The binder in this study covers a helical surface of the flagellar biosynthesis protein FlgN from Desulfurobacterium, where leucines and isoleucines lie among charged and polar side chains. It is a nanobody (VHH) of 124 residues, numbered sequentially along the chain rather than by an antibody scheme. All structures and binding outcomes here are computed, not measured.

Target sequence: MNVKEELDTLVKLLEEENILLKKGITEPKAADRLLQISKEKRNILAELAKLEAKDLNPFKETIEKIEELNKRNSLLLLNNMDMLEETVKALIPEEYIEVYSKDGKLAQNRSIFGKKV

Starting nanobody: QVQLVESGGGLVQAGDSLRVSCAGSGFTFRRFAMGWFRQAPGKEREFVASINTDGGTNYADSVRGRFTISRDNAESMMYLQMNSLKPEDTAVYYCAAPLEDYEGPAFRIMANYWGQGTQVTVSS

This is the structural model for those sequences.
């Protein structure tokens, strides 16, 4: 395993992820690419998990960049999740959304969109 | 506005048990893999345990069999049950979160939300 190459690949993936998250996840191609990036990141991180923390010390600058990019991307992802939830609520009557959103409060009136099959 | 707050630290005797807790707010708790790290004075922060979104767990070799991580998504809480404590377990214990499942040193790389820590001191 070339640790430097793996870390550089992770930086590139996080940079692409950042761009896609800034654009939003409503485009199908963007959503598909984000899922593929997640798989690729997980593969790299699985290899890095075999190392001890001391093996990462020579790459401190790159590690710090990864941590910074990941922090920013995690915030953008949370914002996208919030926006997606609001979009779903706008498309589905409030009664139906309440049926699915929280424990106990969701058993009230059903809308025509929440009809039983 | 993600917040992680640890509690439950204290001073105990070697061989005792202690449970530390992490309260999460500002996010949908069940969507995050969570973990515990610790930092002893003068040492690097080290991985202790993680629990992923489906409940799968990982442990550092130094704590395996003695520590148990768990989570309660309904209460937005993560716990670390620490049994058979040793003086070497003395550290500040931090909870941490990423959005995806990670483990070991990779968890640290991707963890971007950290609590302020709770002190655990084990006397001989």
């Amino acid at each position: 395993m070339n640790v430097k190459e793996e870390l550089d690949t992770l930086v590139k993936l996080l940079e692409e992820e950042n761009i896609l998250l800034k654009k939003g996840i409503t485009e199908p191609k963007a959503a598909d690419r984000l899922l593929q990036i997640s798989k690729e990141k997980r593969n790299i991180l699985a290899e890095l998990a075999k190392l001890e923390a001391k093996d990462l010390n020579p790459f401190k600058e790159t590690i710090e960049k990864i941590e910074e990019l990941n922090k920013r991307n995690s915030l953008l992802l949370l914002n996208n999740m919030d926006m997606l939830e609001e979009t779903v609520k706008a498309l589905i009557p409030e009664e139906y959304i309440e049926v699915y959103s929280k424990d106990g409060k969701l058993a009230q009136n059903r809308s025509i969109f929440g009809k039983k099959v | 506005q993600v917040q992680l707050v640890e509690s439950g630290g204290g001073l105990v005797q070697a061989g005792d048990s202690l449970r530390v807790s992490c309260a999460g707010s500002g996010f949908t708790f069940r969507r995050f893999a969570m973990g515990w790290f610790r930092q002893a004075p003068g040492k690097e922060r080290e991985f202790v345990a993680s629990i992923n979104t489906d409940g799968g767990t990982n442990y550092a070799d130094s704590v395996r069999g003695r520590f148990t991580i768990s989570r309660d998504n309904a209460e937005s809480m993560m716990y670390l049950q620490m049994n058979s404590l040793k003086p070497e377990d003395t550290a500040v214990y931090y909870c941490a979160a990423p959005l995806e499942d990670y483990e070991g040193p990779a968890f640290r790389i991707m963890a971007n939300y950290w609590g302020q820590g709770t002190q655990v001191t084990v006397s001989s």

Each design edits the baseline, the best design so far, and is compared with it. The starting nanobody is the first baseline.

## Design 1: R31Y

The binder's Arg31, in CDR1, lies against target Met81 and forms a salt bridge with target Glu85. With tyrosine there, the design is a poorer predicted binder and has no reliable pose. A neutral ring cannot replace the ion pair, which may explain the loss.

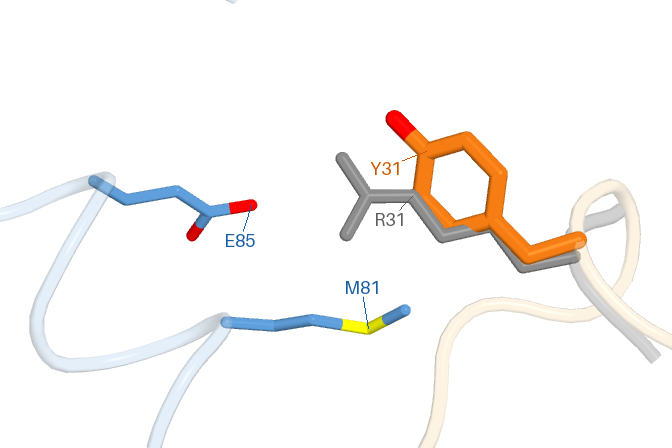
R31Y is overlaid on the baseline pose near target Met81 and Glu85, with the old side chain gray, the new one orange and target residues blue. Each close-up shows one of several predicted models, with close polar atoms joined by dashes; the discussion ignores those that don't recur across predictions.

## Design 2: M110E

Met110, in the binder's CDR3, contacts target Leu45 and Asn70, and its backbone hydrogen-bonds to Asn70. Glutamate makes a poorer predicted binder, whose placement is uncertain. A carboxylate is probably costly to bury beside leucine.

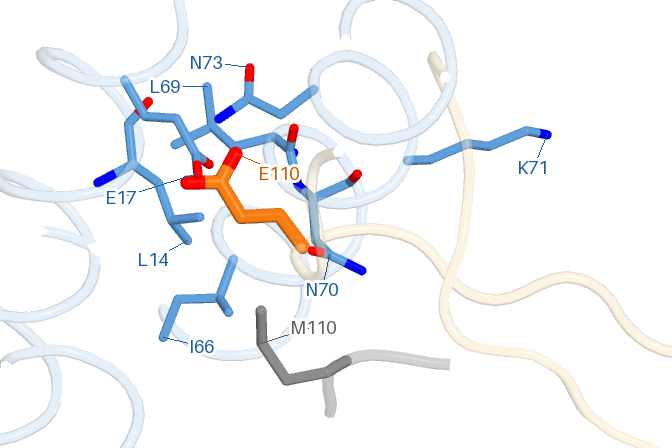
M110E is overlaid on the baseline pose near target Leu14, Glu17, Ile66 and Asn70.

## Design 3: I109T

The neighboring binder residue, Ile109, nestles among target Leu56, Ile63 and Ile66. The threonine variant is a poorer predicted binder. No dependable pose emerges, but a shorter side chain bearing a hydroxyl seems ill suited to this hydrocarbon cluster.

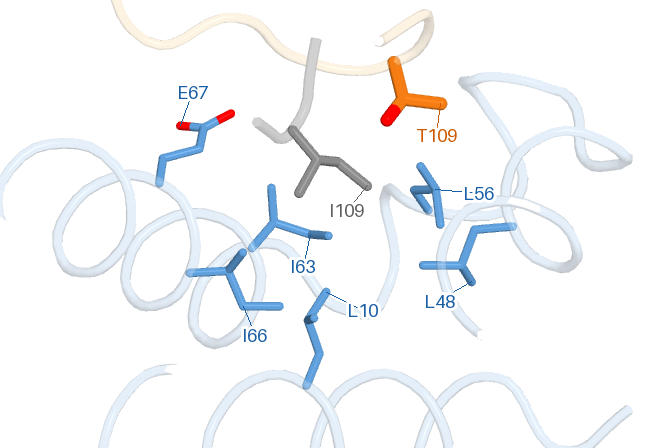
I109T is overlaid on the baseline pose near target Leu56, Ile63 and Ile66.

## Design 4: A111V

Ala111 of CDR3 only grazes target Asn70. Enlarging it to valine gives a poorer predicted binder that cannot be placed with confidence. So light a contact does not explain this; the branched side chain may disturb the loop itself.

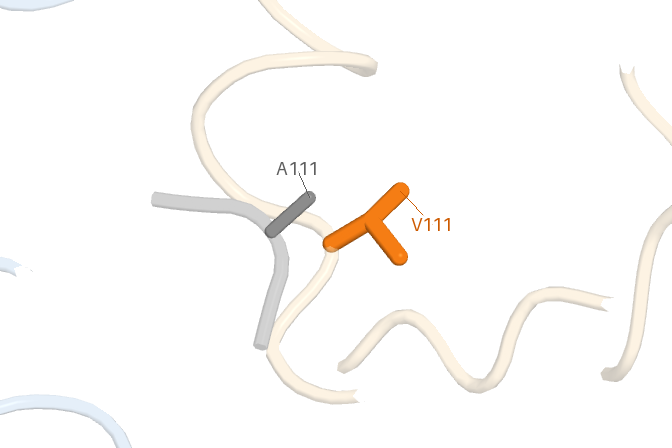
A111V is shown with no target residue close enough to draw.

## Design 5: F32W

In CDR1, Phe32 makes marginal contact with target Leu78. The tryptophan design is a poorer predicted binder. Its pose is unresolved, so crowding by the larger ring is only a conjecture.

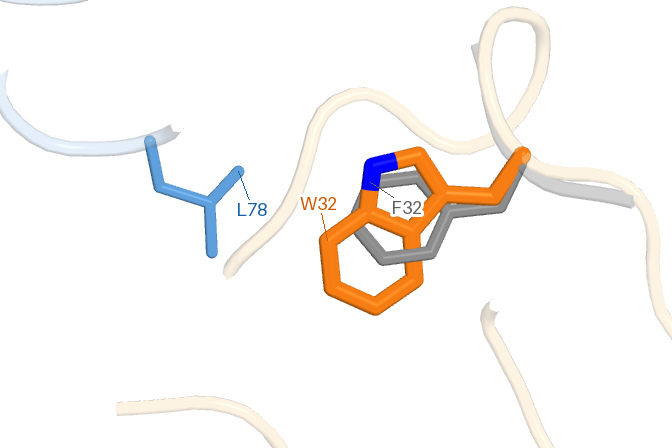
F32W is overlaid on the baseline pose beside target Leu78.

## Design 6: P105I

Pro105 of CDR3 rests against target Ala49. Isoleucine here yields a far better predicted binder and is carried forward. It keeps Ala49 and reaches target Ala53 and Leu56, probably covering nonpolar surface that the compact proline leaves open. The gain comes even though binder Arg108 loses its salt bridge to target Glu67, binder Ile109 leaves target Ile66, and binder Asn112 no longer lies against target Lys71.

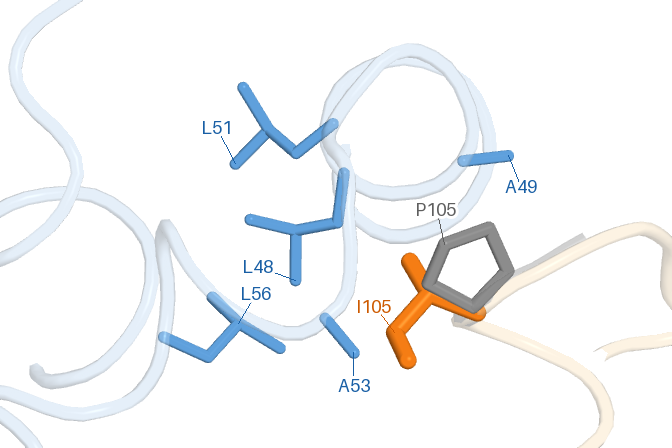
P105I is shown with target Leu48, Ala49, Ala53 and Leu56.

## Design 7: I109K

In the new baseline, binder Ile109 touches target Ile63. Lysine makes a far poorer predicted binder, with no trustworthy pose. Together with the threonine result, this suggests that the site accepts polar groups badly, charged or not.

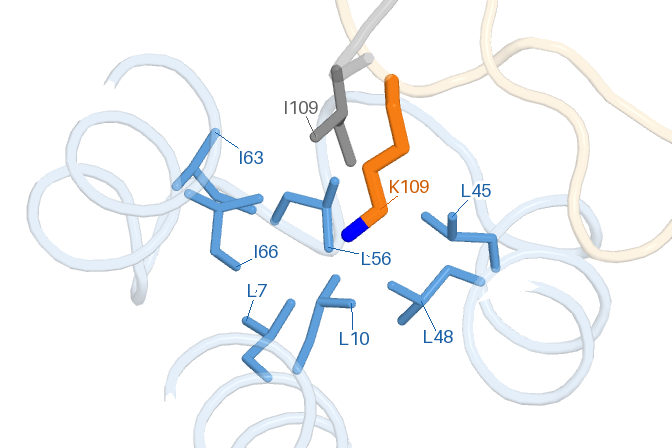
I109K is overlaid on the baseline pose near target Leu45, Leu56, Ile63 and Ile66.

## Design 8: Y102F

Tyr102 of CDR3 sets its ring against target Leu45. Removing the hydroxyl gives a poorer predicted binder. Phenylalanine still meets Leu45, so the contacts do not account for the difference, although the hydroxyl may suit the polar surroundings of nearby target Arg42.

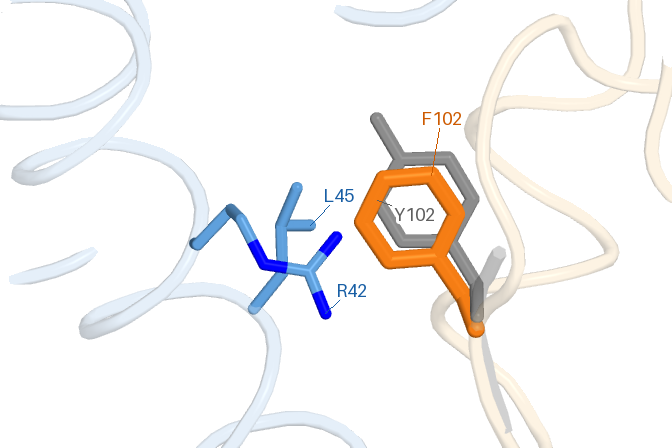
Y102F is shown with target Arg42 and Leu45.

## Design 9: D54G and E103P

Asp54, in CDR2, has no lasting contact with the target, while Glu103, in CDR3, brushes target Ala49. Changed to glycine and proline respectively, they give a better predicted binder, and both edits enter the baseline. Gly54 remains out of contact, whereas Pro103 settles against Ala49. Proline may offer a nonpolar face and stiffen the loop, but the pair also removes two negative charges, and neither edit can be credited alone.

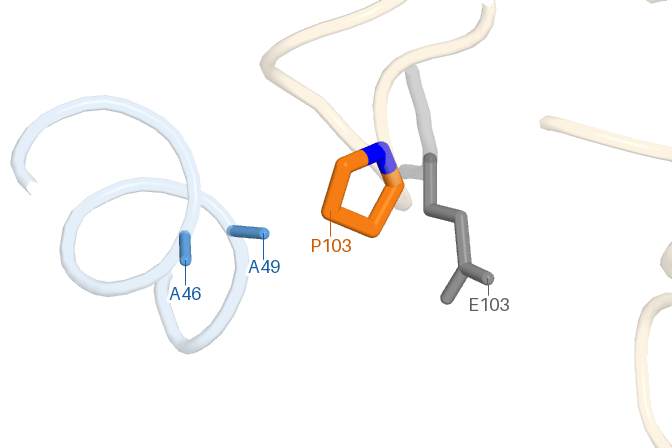
E103P is shown with target Ala46 and Ala49.

## Design 10: F32M

Binder Phe32 now sits firmly against target Leu78. With methionine, the design is a far poorer predicted binder. Met32 holds no consistent target contact. Since tryptophan also fares worse, the position seems to depend on phenylalanine's size and shape as well as its hydrophobicity.

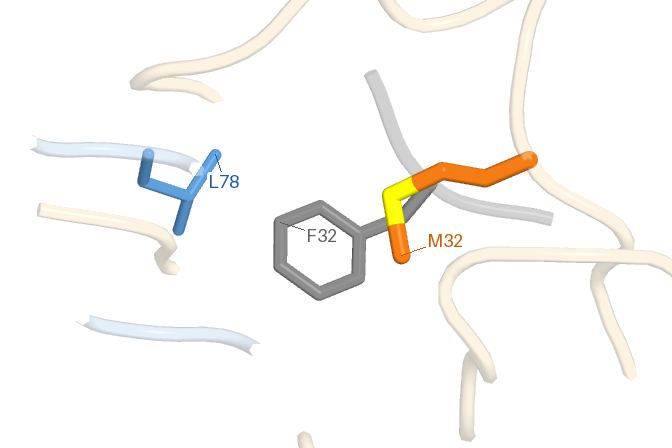
F32M is shown with target Leu78.

## Design 11: L99V

Leu99 of CDR3 spans target Ser74, Leu77 and Leu78. Shortening it to valine produces a far poorer predicted binder. Only the Ser74 contact survives, suggesting that valine lacks the reach to engage this stretch of helix fully.

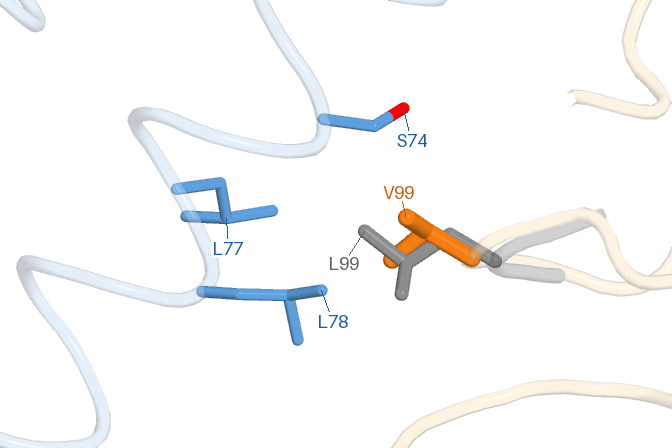
L99V is shown with target Ser74, Leu77 and Leu78.

## Design 12: A33N

Ala33, in CDR1, makes no regular contact with the target. The asparagine variant is a far poorer predicted binder and finds no convincing pose. Target contacts offer no explanation; a larger, polar group may upset the nanobody's own packing beneath its loops.

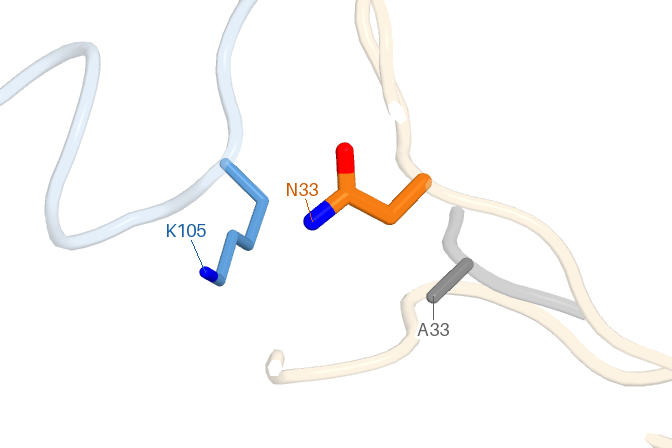
A33N is shown with target Lys105.

## Design 13: D101Y

Asp101 lies within CDR3 but has no stable partner on the target. Tyrosine in its place makes a far poorer predicted binder, again of uncertain placement. No lost target contact explains this, though aspartate may help shape the loop.

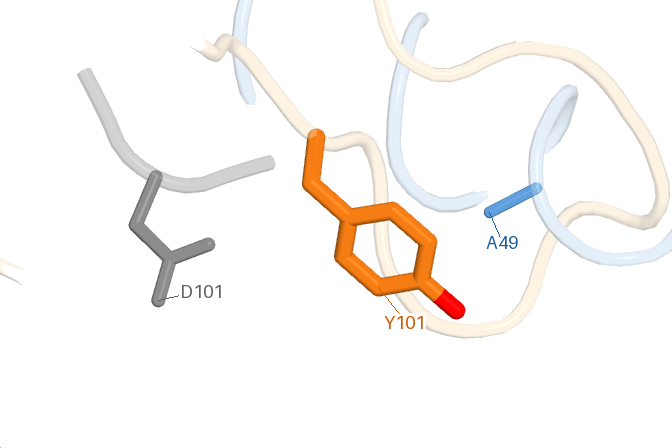
D101Y is overlaid on the baseline pose near target Ala49.

## Design 14: N112M

Asn112 of CDR3 hydrogen-bonds to target Ser74. The methionine design is a better predicted binder and becomes the baseline. Met112 gives up the hydrogen bond and lies along target Lys71, Ser74 and Leu75. Burying a flexible nonpolar chain against leucine and the hydrocarbon stem of lysine is apparently worth more than the polar contact.

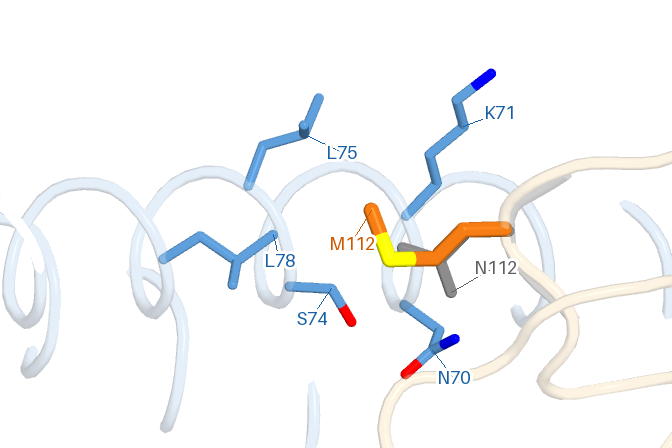
N112M is shown with target Lys71, Ser74, Leu75 and Leu78.

## Design 15: M110H and Y113Q

Both edits fall in CDR3, where Met110 retains its contacts with target Leu45 and Asn70, including the backbone hydrogen bond, and Tyr113 leans on target Lys71. Histidine and glutamine together give a far poorer predicted binder without a credible pose. Reduced nonpolar contact is a plausible cause, consistent with M110E, but the two effects cannot be separated.

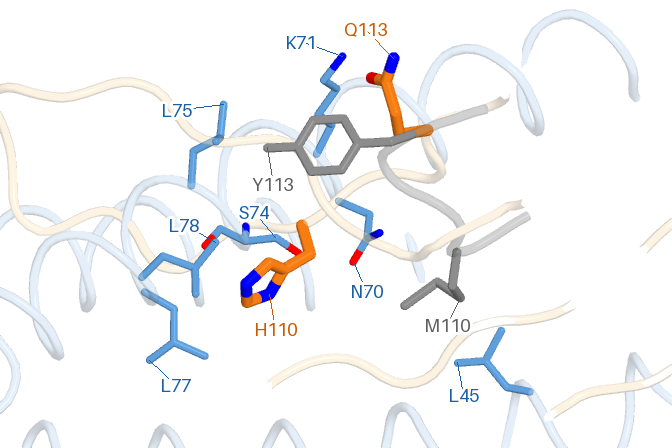
M110H and Y113Q are overlaid on the baseline pose near target Leu45, Asn70 and Lys71.

## Design 16: F32W and Y102A

Binder Phe32 contacts target Leu78, and binder Tyr102 now lies against target Arg42 and Leu45. The double variant is a far poorer predicted binder. Trp32 still meets Leu78, but Ala102 scarcely reaches Leu45, and the nanobody shifts on the target. Its Arg31 loses salt bridges to target Asp82 and Glu85, and its framework Glu44 parts from target Ala53. Removing one ring and enlarging the other may both contribute to unseating it.

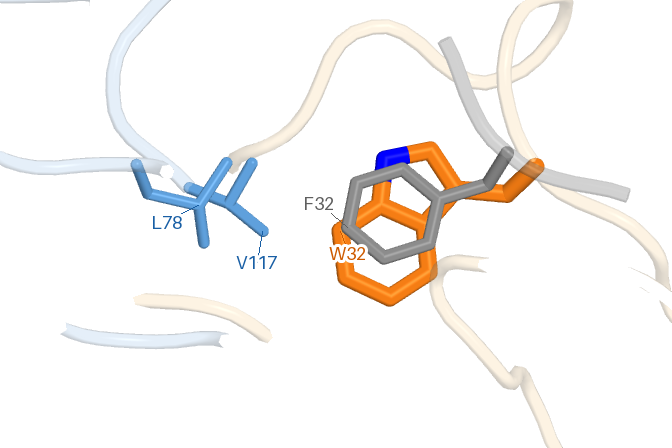
F32W is shown with target Leu78 and Val117.

## Design 17: L99V

This edit returns on a baseline containing Met112, in which binder Leu99 touches target Ser74 and Leu78. Valine again makes a poorer predicted binder, though by a smaller margin. Both contacts persist this time, so lost partners cannot be the whole explanation. The shorter side chain probably fills the space less well in either setting.

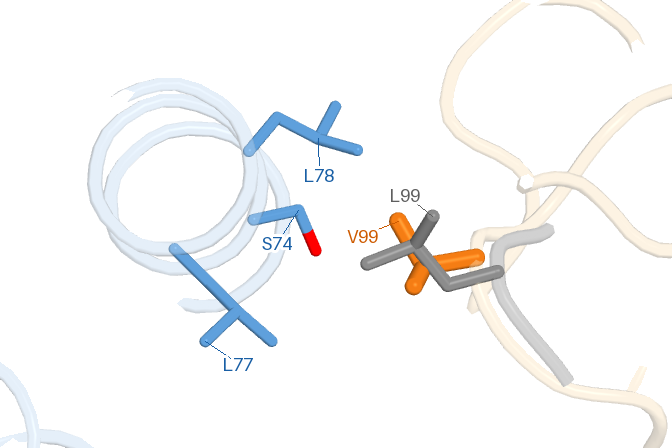
L99V is shown beside target Ser74, Leu77 and Leu78.

## Design 18: R108G

Arg108 of CDR3, which began in a salt bridge, now only skims target Ala53 and Glu67. Glycine gives a better predicted binder and is retained. Gly108 has faint contacts with target Glu67 and Ile112, and the binder's Glu44 regains a hydrogen bond to target Asn57 that is present in the starting design. Removing a long, underused side chain may let the surfaces settle together.

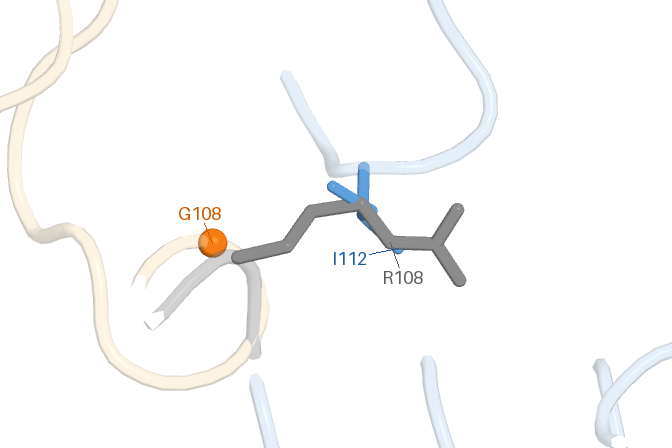
R108G is shown with target Ile112, with the previous binder overlaid on the new pose.

## What the predictions favor

Design 18 is the best overall. It carries D54G, E103P, P105I, R108G and N112M, has a confidently modelled interface, and is a far better predicted binder than the starting nanobody.

Final sequence: QVQLVESGGGLVQAGDSLRVSCAGSGFTFRRFAMGWFRQAPGKEREFVASINTGGGTNYADSVRGRFTISRDNAESMMYLQMNSLKPEDTAVYYCAAPLEDYPGIAFGIMAMYWGQGTQVTVSS

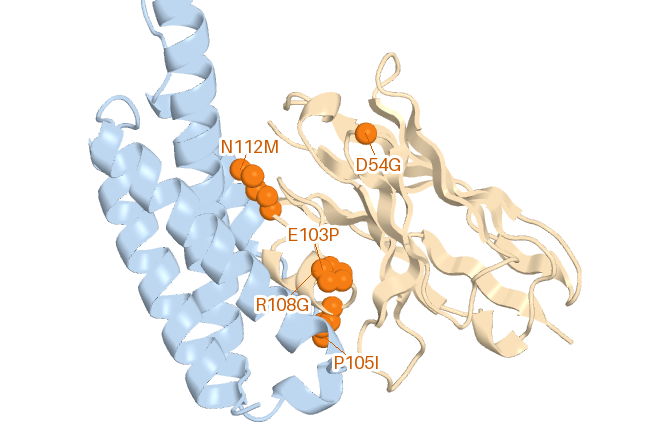
The final complex has the target in pale blue, the binder in pale orange and the side chains that differ from the start as orange spheres.

The predictions favor a largely nonpolar CDR3 fitted to the target's helices. They prefer isoleucine at binder position 105, against target Ala53 and Leu56, and at 109, against target Ile63. Binder Met110 covers target Leu45 and hydrogen-bonds through its backbone to Asn70, while binder Tyr102 lies against target Arg42 and Leu45. Around target Ser74, Leu75 and Leu78, the favored binder residues are Leu99, Met112 and Phe32. Glycine suits binder position 108, and Pro103 is supported only in combination with Gly54.

Charge is favored where it has a partner, as binder Arg31 does in target Asp82 and Glu85. Other contacts are modelled but untested by edits: binder Glu100 pairs with target Arg42, and in the framework, Glu44 bonds to target Asn57 while Phe37 and Trp114 meet the target loop around Ile112.

The predictions argue against polar or charged side chains at binder positions 109 and 110, shortening Leu99, removing the hydroxyl of Tyr102, and exchanging Phe32 for either a larger ring or a flexible chain. They also discourage added bulk at binder Ala33, Asp101 and Ala111, which appear to matter despite having little or no contact with the target.